# Shaping a minibinder against a Granulicella DUF3592 protein

Our target was the DUF3592 domain-containing protein from Granulicella.

Target sequence: MNQPRIRCMSFLFGGISKAMRRRKREQKLAAAVQWPTATAKLLKGVLVDKDELAEGTLAQDRQIEFPYYFSLEEGFFSGYVRSTACSEGEARRLEKQVPEGTEVTVRYNPANPDEGCVLVRDNPGLMFGVWEG

Starting minibinder sequence: MSEKAEELLEEFLEIVKEIAKKEIKTLEEKEKIIEKLHKEAVKLVEKYGNTEENRRVARKGYRIAQKELLRKKR

Nothing was measured in a laboratory: every structure and outcome here was a computed prediction.

## Helix 2 and the C-terminal loop

Let's begin with K32R, in the binder's second helix. Set against the starting design, our first reference, its predicted binding was indistinguishable. Neither lysine nor arginine made lasting contact with the target, and Lys32 stayed.

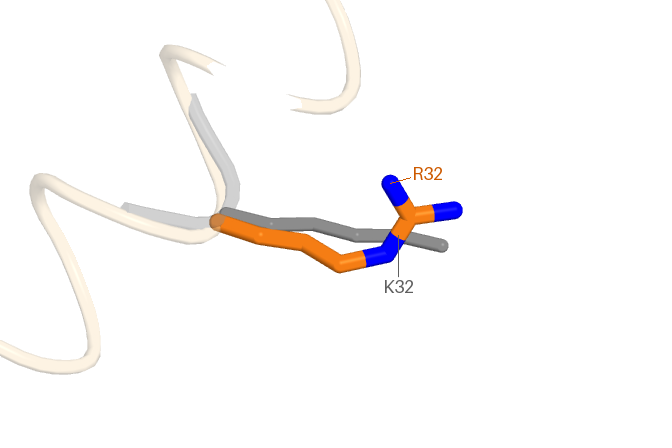
K32R, with the old side chain gray and the new one orange; target residues, blue in other close-ups, are too distant to appear. Throughout, dashed lines are the polar contacts of just the one model drawn; a bond that most other predictions lack is treated as absent in the text.

The next step combined I34W/Y62N/L70T/K72H, and predicted engagement waned sharply. In the reference, binder Ile34 lay against target Tyr69 and Phe76, while binder Tyr62 only grazed the surface. The binder's loop residues Leu70 and Lys72 paired their backbones with target Phe76 and Glu74. The variant could not be placed reliably, so no single replacement could be blamed.

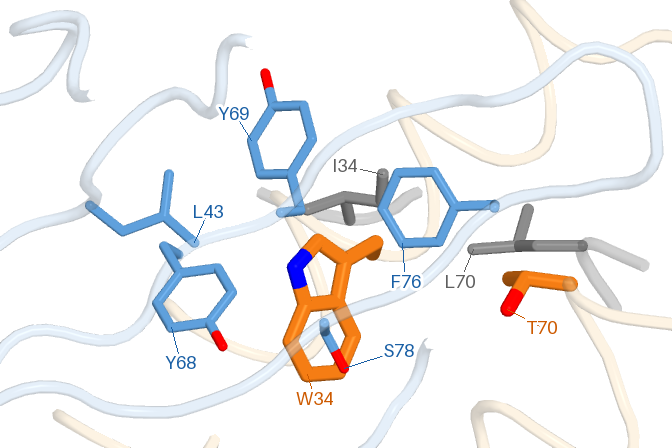
I34W and L70T beside target Leu43, Tyr69, Phe76 and Ser78.

Following R71W alone, the complex showed severely impaired binding in the prediction. Binder Arg71 had hydrogen-bonded to the backbone of target Phe76, rested on Phe77 and formed a salt bridge with Asp114. Tryptophan lacks arginine's charge and flexible reach, which may explain why no dependable binding arrangement emerged.

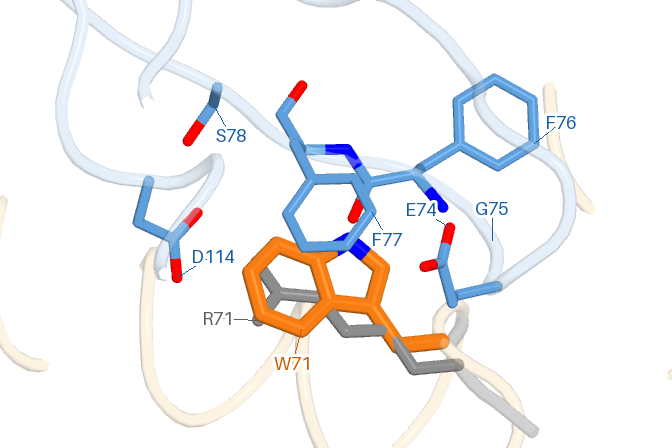
R71W laid onto the reference pose, near target Phe76, Phe77 and Asp114.

We then compared R59V/Q66T/R71Y/K72R with the reference, and its computed binding was far inferior. On helix 3, binder Arg59 had paired with target Glu65, and binder Gln66 had hydrogen-bonded to target Ser78. Removing the charges of Arg59 and Arg71 together was plausibly costly, though the variant's placement was too uncertain to tell.

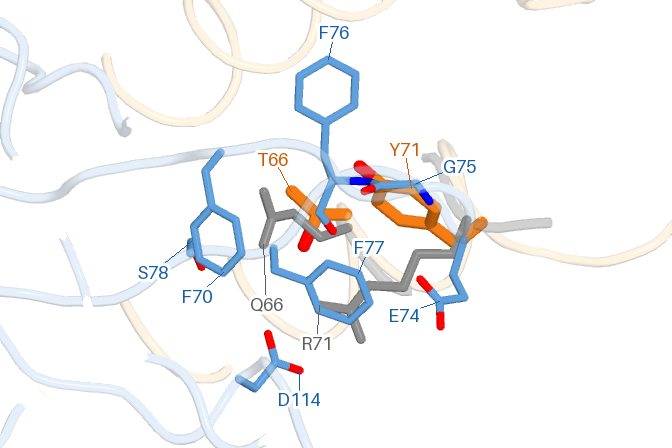
R71Y and Q66T laid onto the reference pose, near target Phe76, Phe77, Ser78 and Asp114.

## The faces of helices 2 and 3

Modelled engagement by I34M/Y62H/R63E/K72M fell steeply. Binder Met34 kept target Tyr69 but lost Phe76, binder His62 remained peripheral, and binder Met72 preserved the backbone pairing. Now consider binder Arg63, which had bonded to the backbone of target Ser78 and paired with Asp114. Glutamate did neither, and reversing the charge near an aspartate may have contributed to the fall.

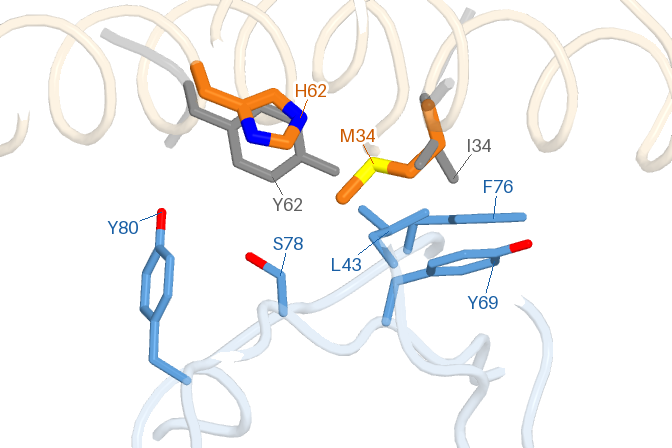
I34M and Y62H with target Leu43, Tyr69, Phe76, Ser78 and Tyr80.

After E31D/H38Y/R55T/Q66S, predicted binding was badly impaired. Binder His38 had sat against target Leu43 and Pro67 while bonding to the backbone of Lys44. Binder Glu31, Arg55 and Gln66 had reached target Phe76, Val48 and Phe77, respectively. Shortening those three while enlarging the histidine may have spoiled the fit, but there was no trustworthy pose to inspect.

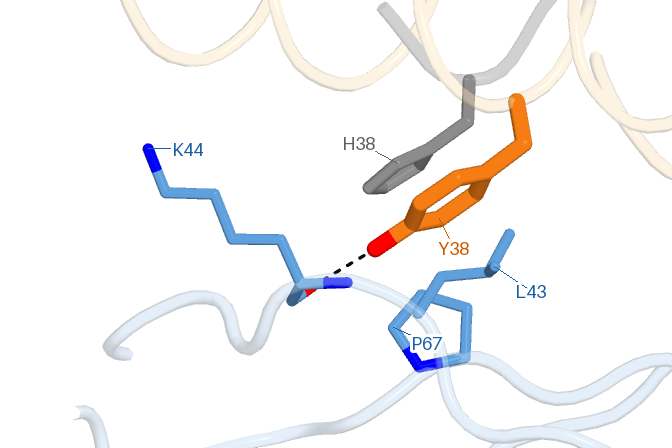
H38Y beside target Leu43, Lys44 and Pro67.

Next came E31R/R55E/L70F/R71H, whose predicted binding was about level with the reference. The binder shifted, bringing its Arg31 onto target Tyr69 and its Glu55 into a salt bridge with target Arg82, though also near the like-charged Asp51. Binder Phe70 touched target Phe76 without the backbone bond, and binder His71 retained target Phe77 and hydrogen-bonded to Asp114. Gains and losses apparently balanced, and the starting design remained our reference.

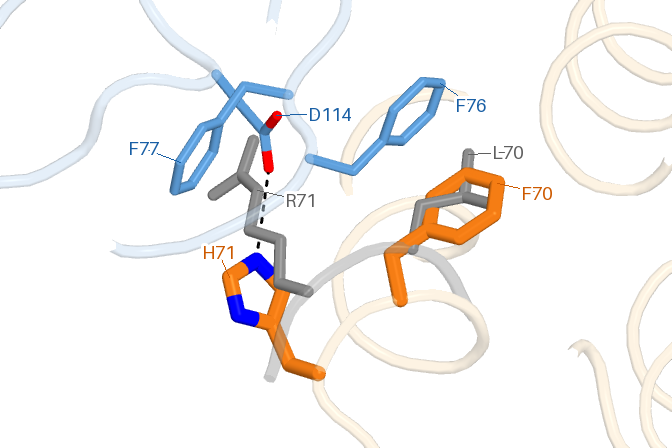
R71H and L70F, with the old binder laid onto the new pose, near target Phe76, Phe77 and Asp114.

With L27R/I34A/R63K/Q66K, computed engagement dropped a long way. Binder Leu27 and Ile34 had both covered target Phe76. Alanine offers little hydrophobic surface, and the lysines might not have reproduced the old bonds to target Ser78. That remained conjecture, since the variant found no convincing position.

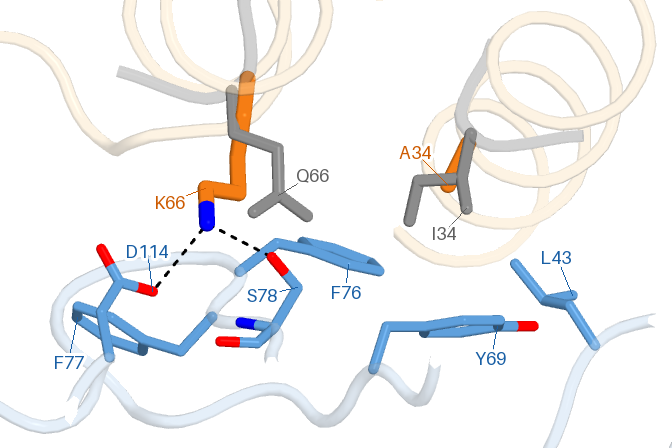
Q66K and I34A among target Tyr69, Phe76, Phe77 and Ser78.

Following Q66F, the complex showed greatly improved predicted binding. Binder Gln66 had touched target Phe77 and hydrogen-bonded to Ser78; phenylalanine lay against both and also reached Tyr69 and Phe76. Meanwhile, binder Glu31 left target Phe76, and binder Arg63 lost its salt bridge to target Asp114. Covering the aromatic patch seemingly outweighed those losses, and this variant became the reference.

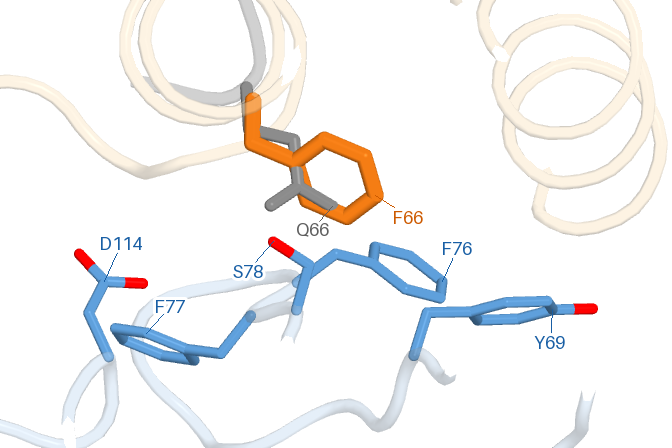
Q66F with target Tyr69, Phe76, Phe77, Ser78 and Asp114.

## Around the target's Tyr69 and Phe76

Set against this new reference, E31L was indistinguishable in computed binding. Binder Glu31 had by now formed a salt bridge with target Lys41 and a hydrogen bond with Tyr69. Leucine exchanged these for nonpolar contact with target Tyr69 and Phe76. It looked like an even trade, and Glu31 stayed.

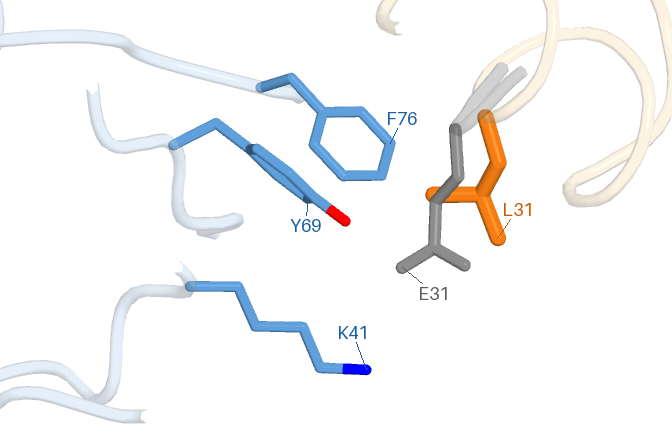
E31L beside target Lys41, Tyr69 and Phe76.

Predicted engagement by the L70M variant weakened drastically. Binder Leu70 had held target Phe76 through both packing and a backbone bond, whereas methionine met target Leu43 in a different binding arrangement. The contacts did not explain why so mild a replacement moved the binder, and it was dropped.

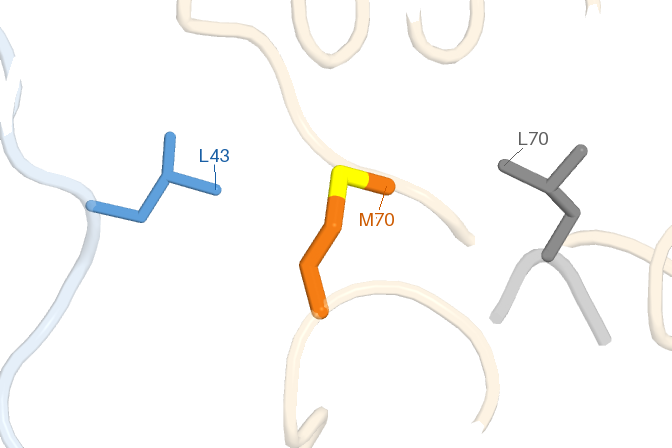
L70M, with the old binder laid onto the new pose, near target Leu43.

After L27Q/V42L/E52S/Y62I, the modelled complex showed improved binding. On helix 2, binder Val42 had only brushed target Val46, while the longer leucine reached Lys44. Binder Gln27 stayed on target Phe76, binder Ile62 touched target Ser78 more lightly than tyrosine had, and position 52 remained out of contact. Elsewhere, binder Lys67 gained a salt bridge to target Asp114, and binder His38 lost its backbone bond. We couldn't apportion the credit, and all four entered the reference.

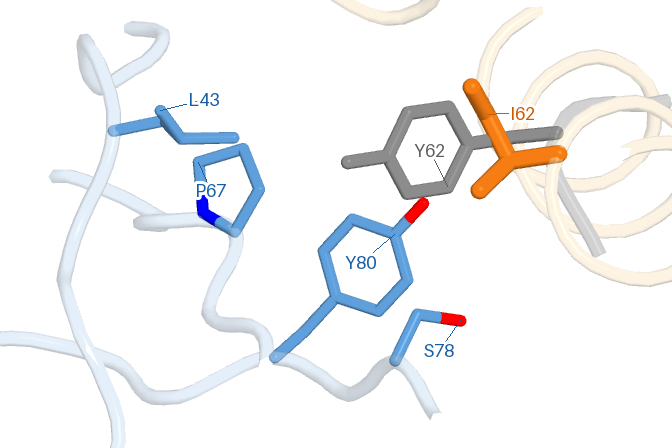
Y62I with target Leu43, Pro67, Ser78 and Tyr80.

Compared with that design, Q27R/I34V/F66L/E68S was superior in predicted binding. Binder Arg27 kept target Phe76 and added a hydrogen bond to Ser71, while binder Val34 still met target Tyr69 and Phe76. Binder Leu66 covered only target Phe77 and Ser78, and position 68 made no lasting contact. Notice the neighbours, though: binder Glu35 took over from Glu31 in bonding to target Tyr69, and binder His38 bonded to target Ser78. Perhaps the smaller side chains let helix 2 settle differently, offsetting the loss of the binder's Lys67 salt bridge. This became the reference.

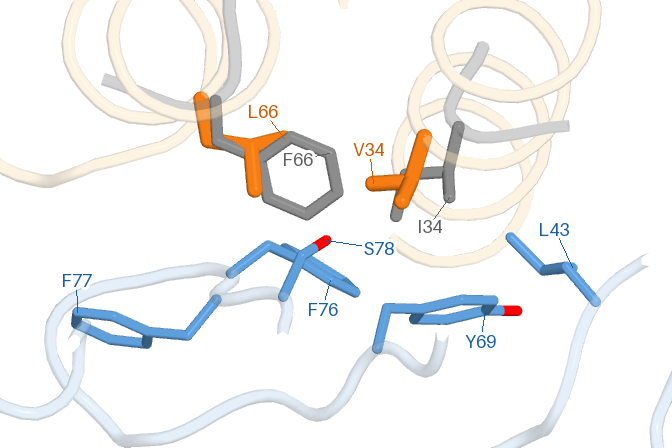
F66L and I34V among target Leu43, Tyr69, Phe76, Phe77 and Ser78.

## From the target's Lys44 across to Asp114

Computed engagement by I33V/K39R/L42Y/R74Q persisted essentially unchanged. Of these binder positions, only 42 touched the target consistently, with leucine on target Lys44 and Val46 and tyrosine on Val46 and Pro67. That surface seemed able to accept either side chain, and the reference stood.

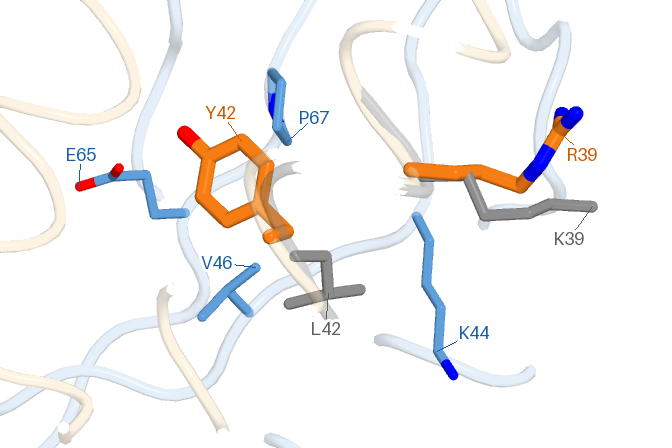
L42Y and K39R near target Lys44, Val46, Glu65 and Pro67.

Following H38R/L42E/R63Y/R71W, predicted binding was heavily impaired, and the binder had no reliable placement. Its His38 had nestled among target Leu43, Pro67 and Tyr80, its Leu42 had covered target Val46, and both arginines had contacted target Asp114. R71W had already been damaging alone, making it a suspect, but new charges at largely nonpolar contacts could also have mattered.

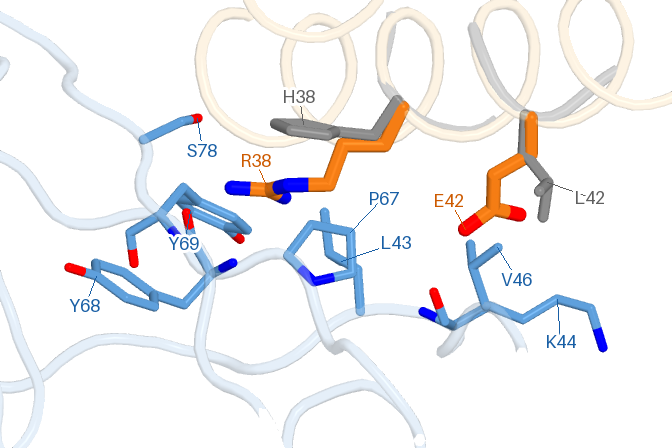
H38R and L42E laid onto the reference pose, near target Leu43, Lys44, Val46 and Pro67.

Then L70M returned, and against the current reference its modelled binding was indistinguishable. This time binder Met70 preserved both the packing and the backbone bond with target Phe76. Leu70 stayed, but the lesson was that a replacement's effect could depend on the sequence around it.

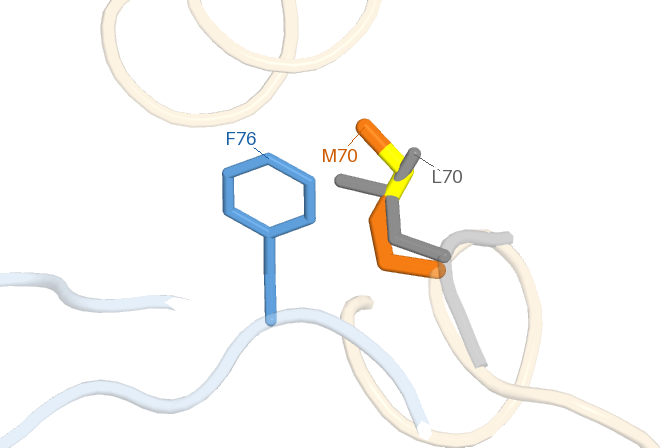
L70M beside target Phe76.

With I62E, on helix 3, predicted engagement waned. Binder Ile62 had merely skimmed target Ser78 and Tyr80, and glutamate kept no contact. Binder Glu35 also let go of target Tyr69, and binder His38 switched its hydrogen bond from target Ser78 to the Lys44 backbone. A charge at this marginal position may have unsettled its neighbours, and Ile62 was kept.

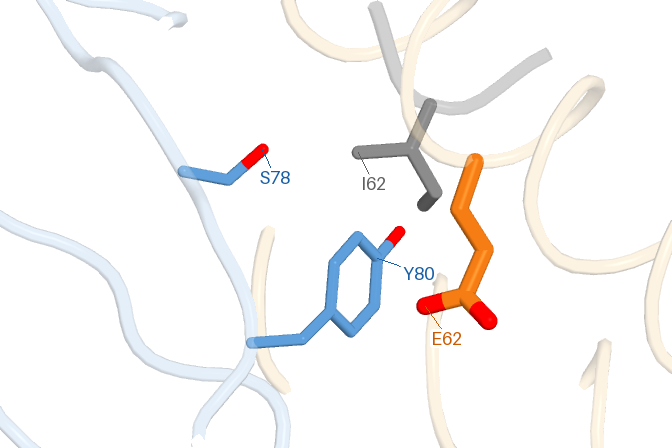
I62E near target Ser78 and Tyr80.

After E31Y/L42V/L66V/R71Q, the complex showed much poorer computed binding. Binder Tyr31 and Gln71 kept their aromatic contacts but gave up salt bridges to target Lys41 and Asp114, although glutamine still hydrogen-bonded to the latter. Both valines scarcely reached the surfaces that the leucines had covered. Lost charge pairs and thinner packing probably added up.

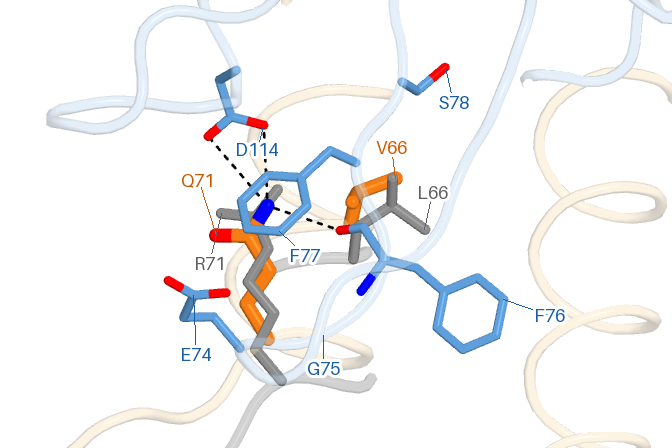
R71Q and L66V with target Phe76, Phe77, Ser78 and Asp114.

## The interface as a whole

The best design, predicted to bind far better than the start, carried Q66F, then L27Q/V42L/E52S/Y62I, then Q27R/I34V/F66L/E68S. Its net changes were L27R/I34V/V42L/E52S/Y62I/Q66L/E68S.

Final sequence: MSEKAEELLEEFLEIVKEIAKKEIKTREEKEKIVEKLHKEALKLVEKYGNTSENRRVARKGIRIALKSLLRKKR

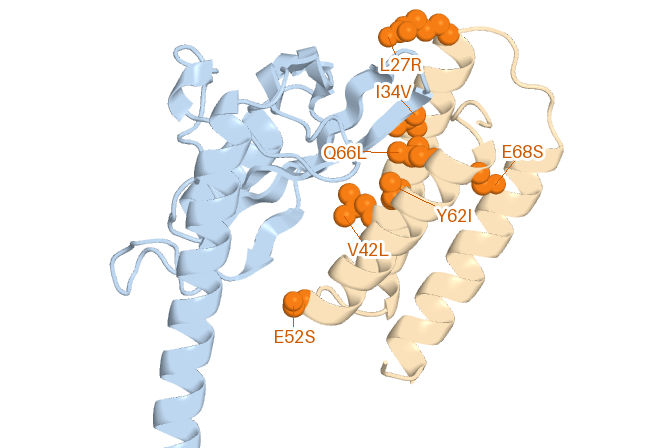
The final complex, with the target pale blue, the binder pale orange and side chains that differ from the start as orange spheres.

So what did this target want? The predictions favored hydrophobic cover over its Tyr69, Phe76, Phe77 and Ser78. Binder position 66 gave the clearest evidence: phenylalanine alone brought a large gain, and leucine served in the best combination. Around it, the favored designs had isoleucine or valine at 34, histidine at 38 and leucine at 42, with binder Arg27 and Glu35 adding hydrogen bonds in the final one.

The predictions also favored a binder loop whose backbone at 70 and 72 paired with target Phe76 and Glu74, and whose Arg71 met target Phe77 and Asp114. Histidine at 71 was tolerated in one combination with a shifted pose. Binder Arg59 and Arg63, facing target Glu65 and Asp114, looked worth keeping, though neither was replaced alone, while position 31 accepted glutamate or leucine.

The clearest things to avoid in the binder were tryptophan at 71 and glutamate at 62. Small or charged side chains at 66 and an acid at 63 were suspect, but appeared only alongside other replacements. And methionine at 70, very costly in one background and harmless in another, showed why even a conservative replacement needed a fresh prediction once its surroundings had changed.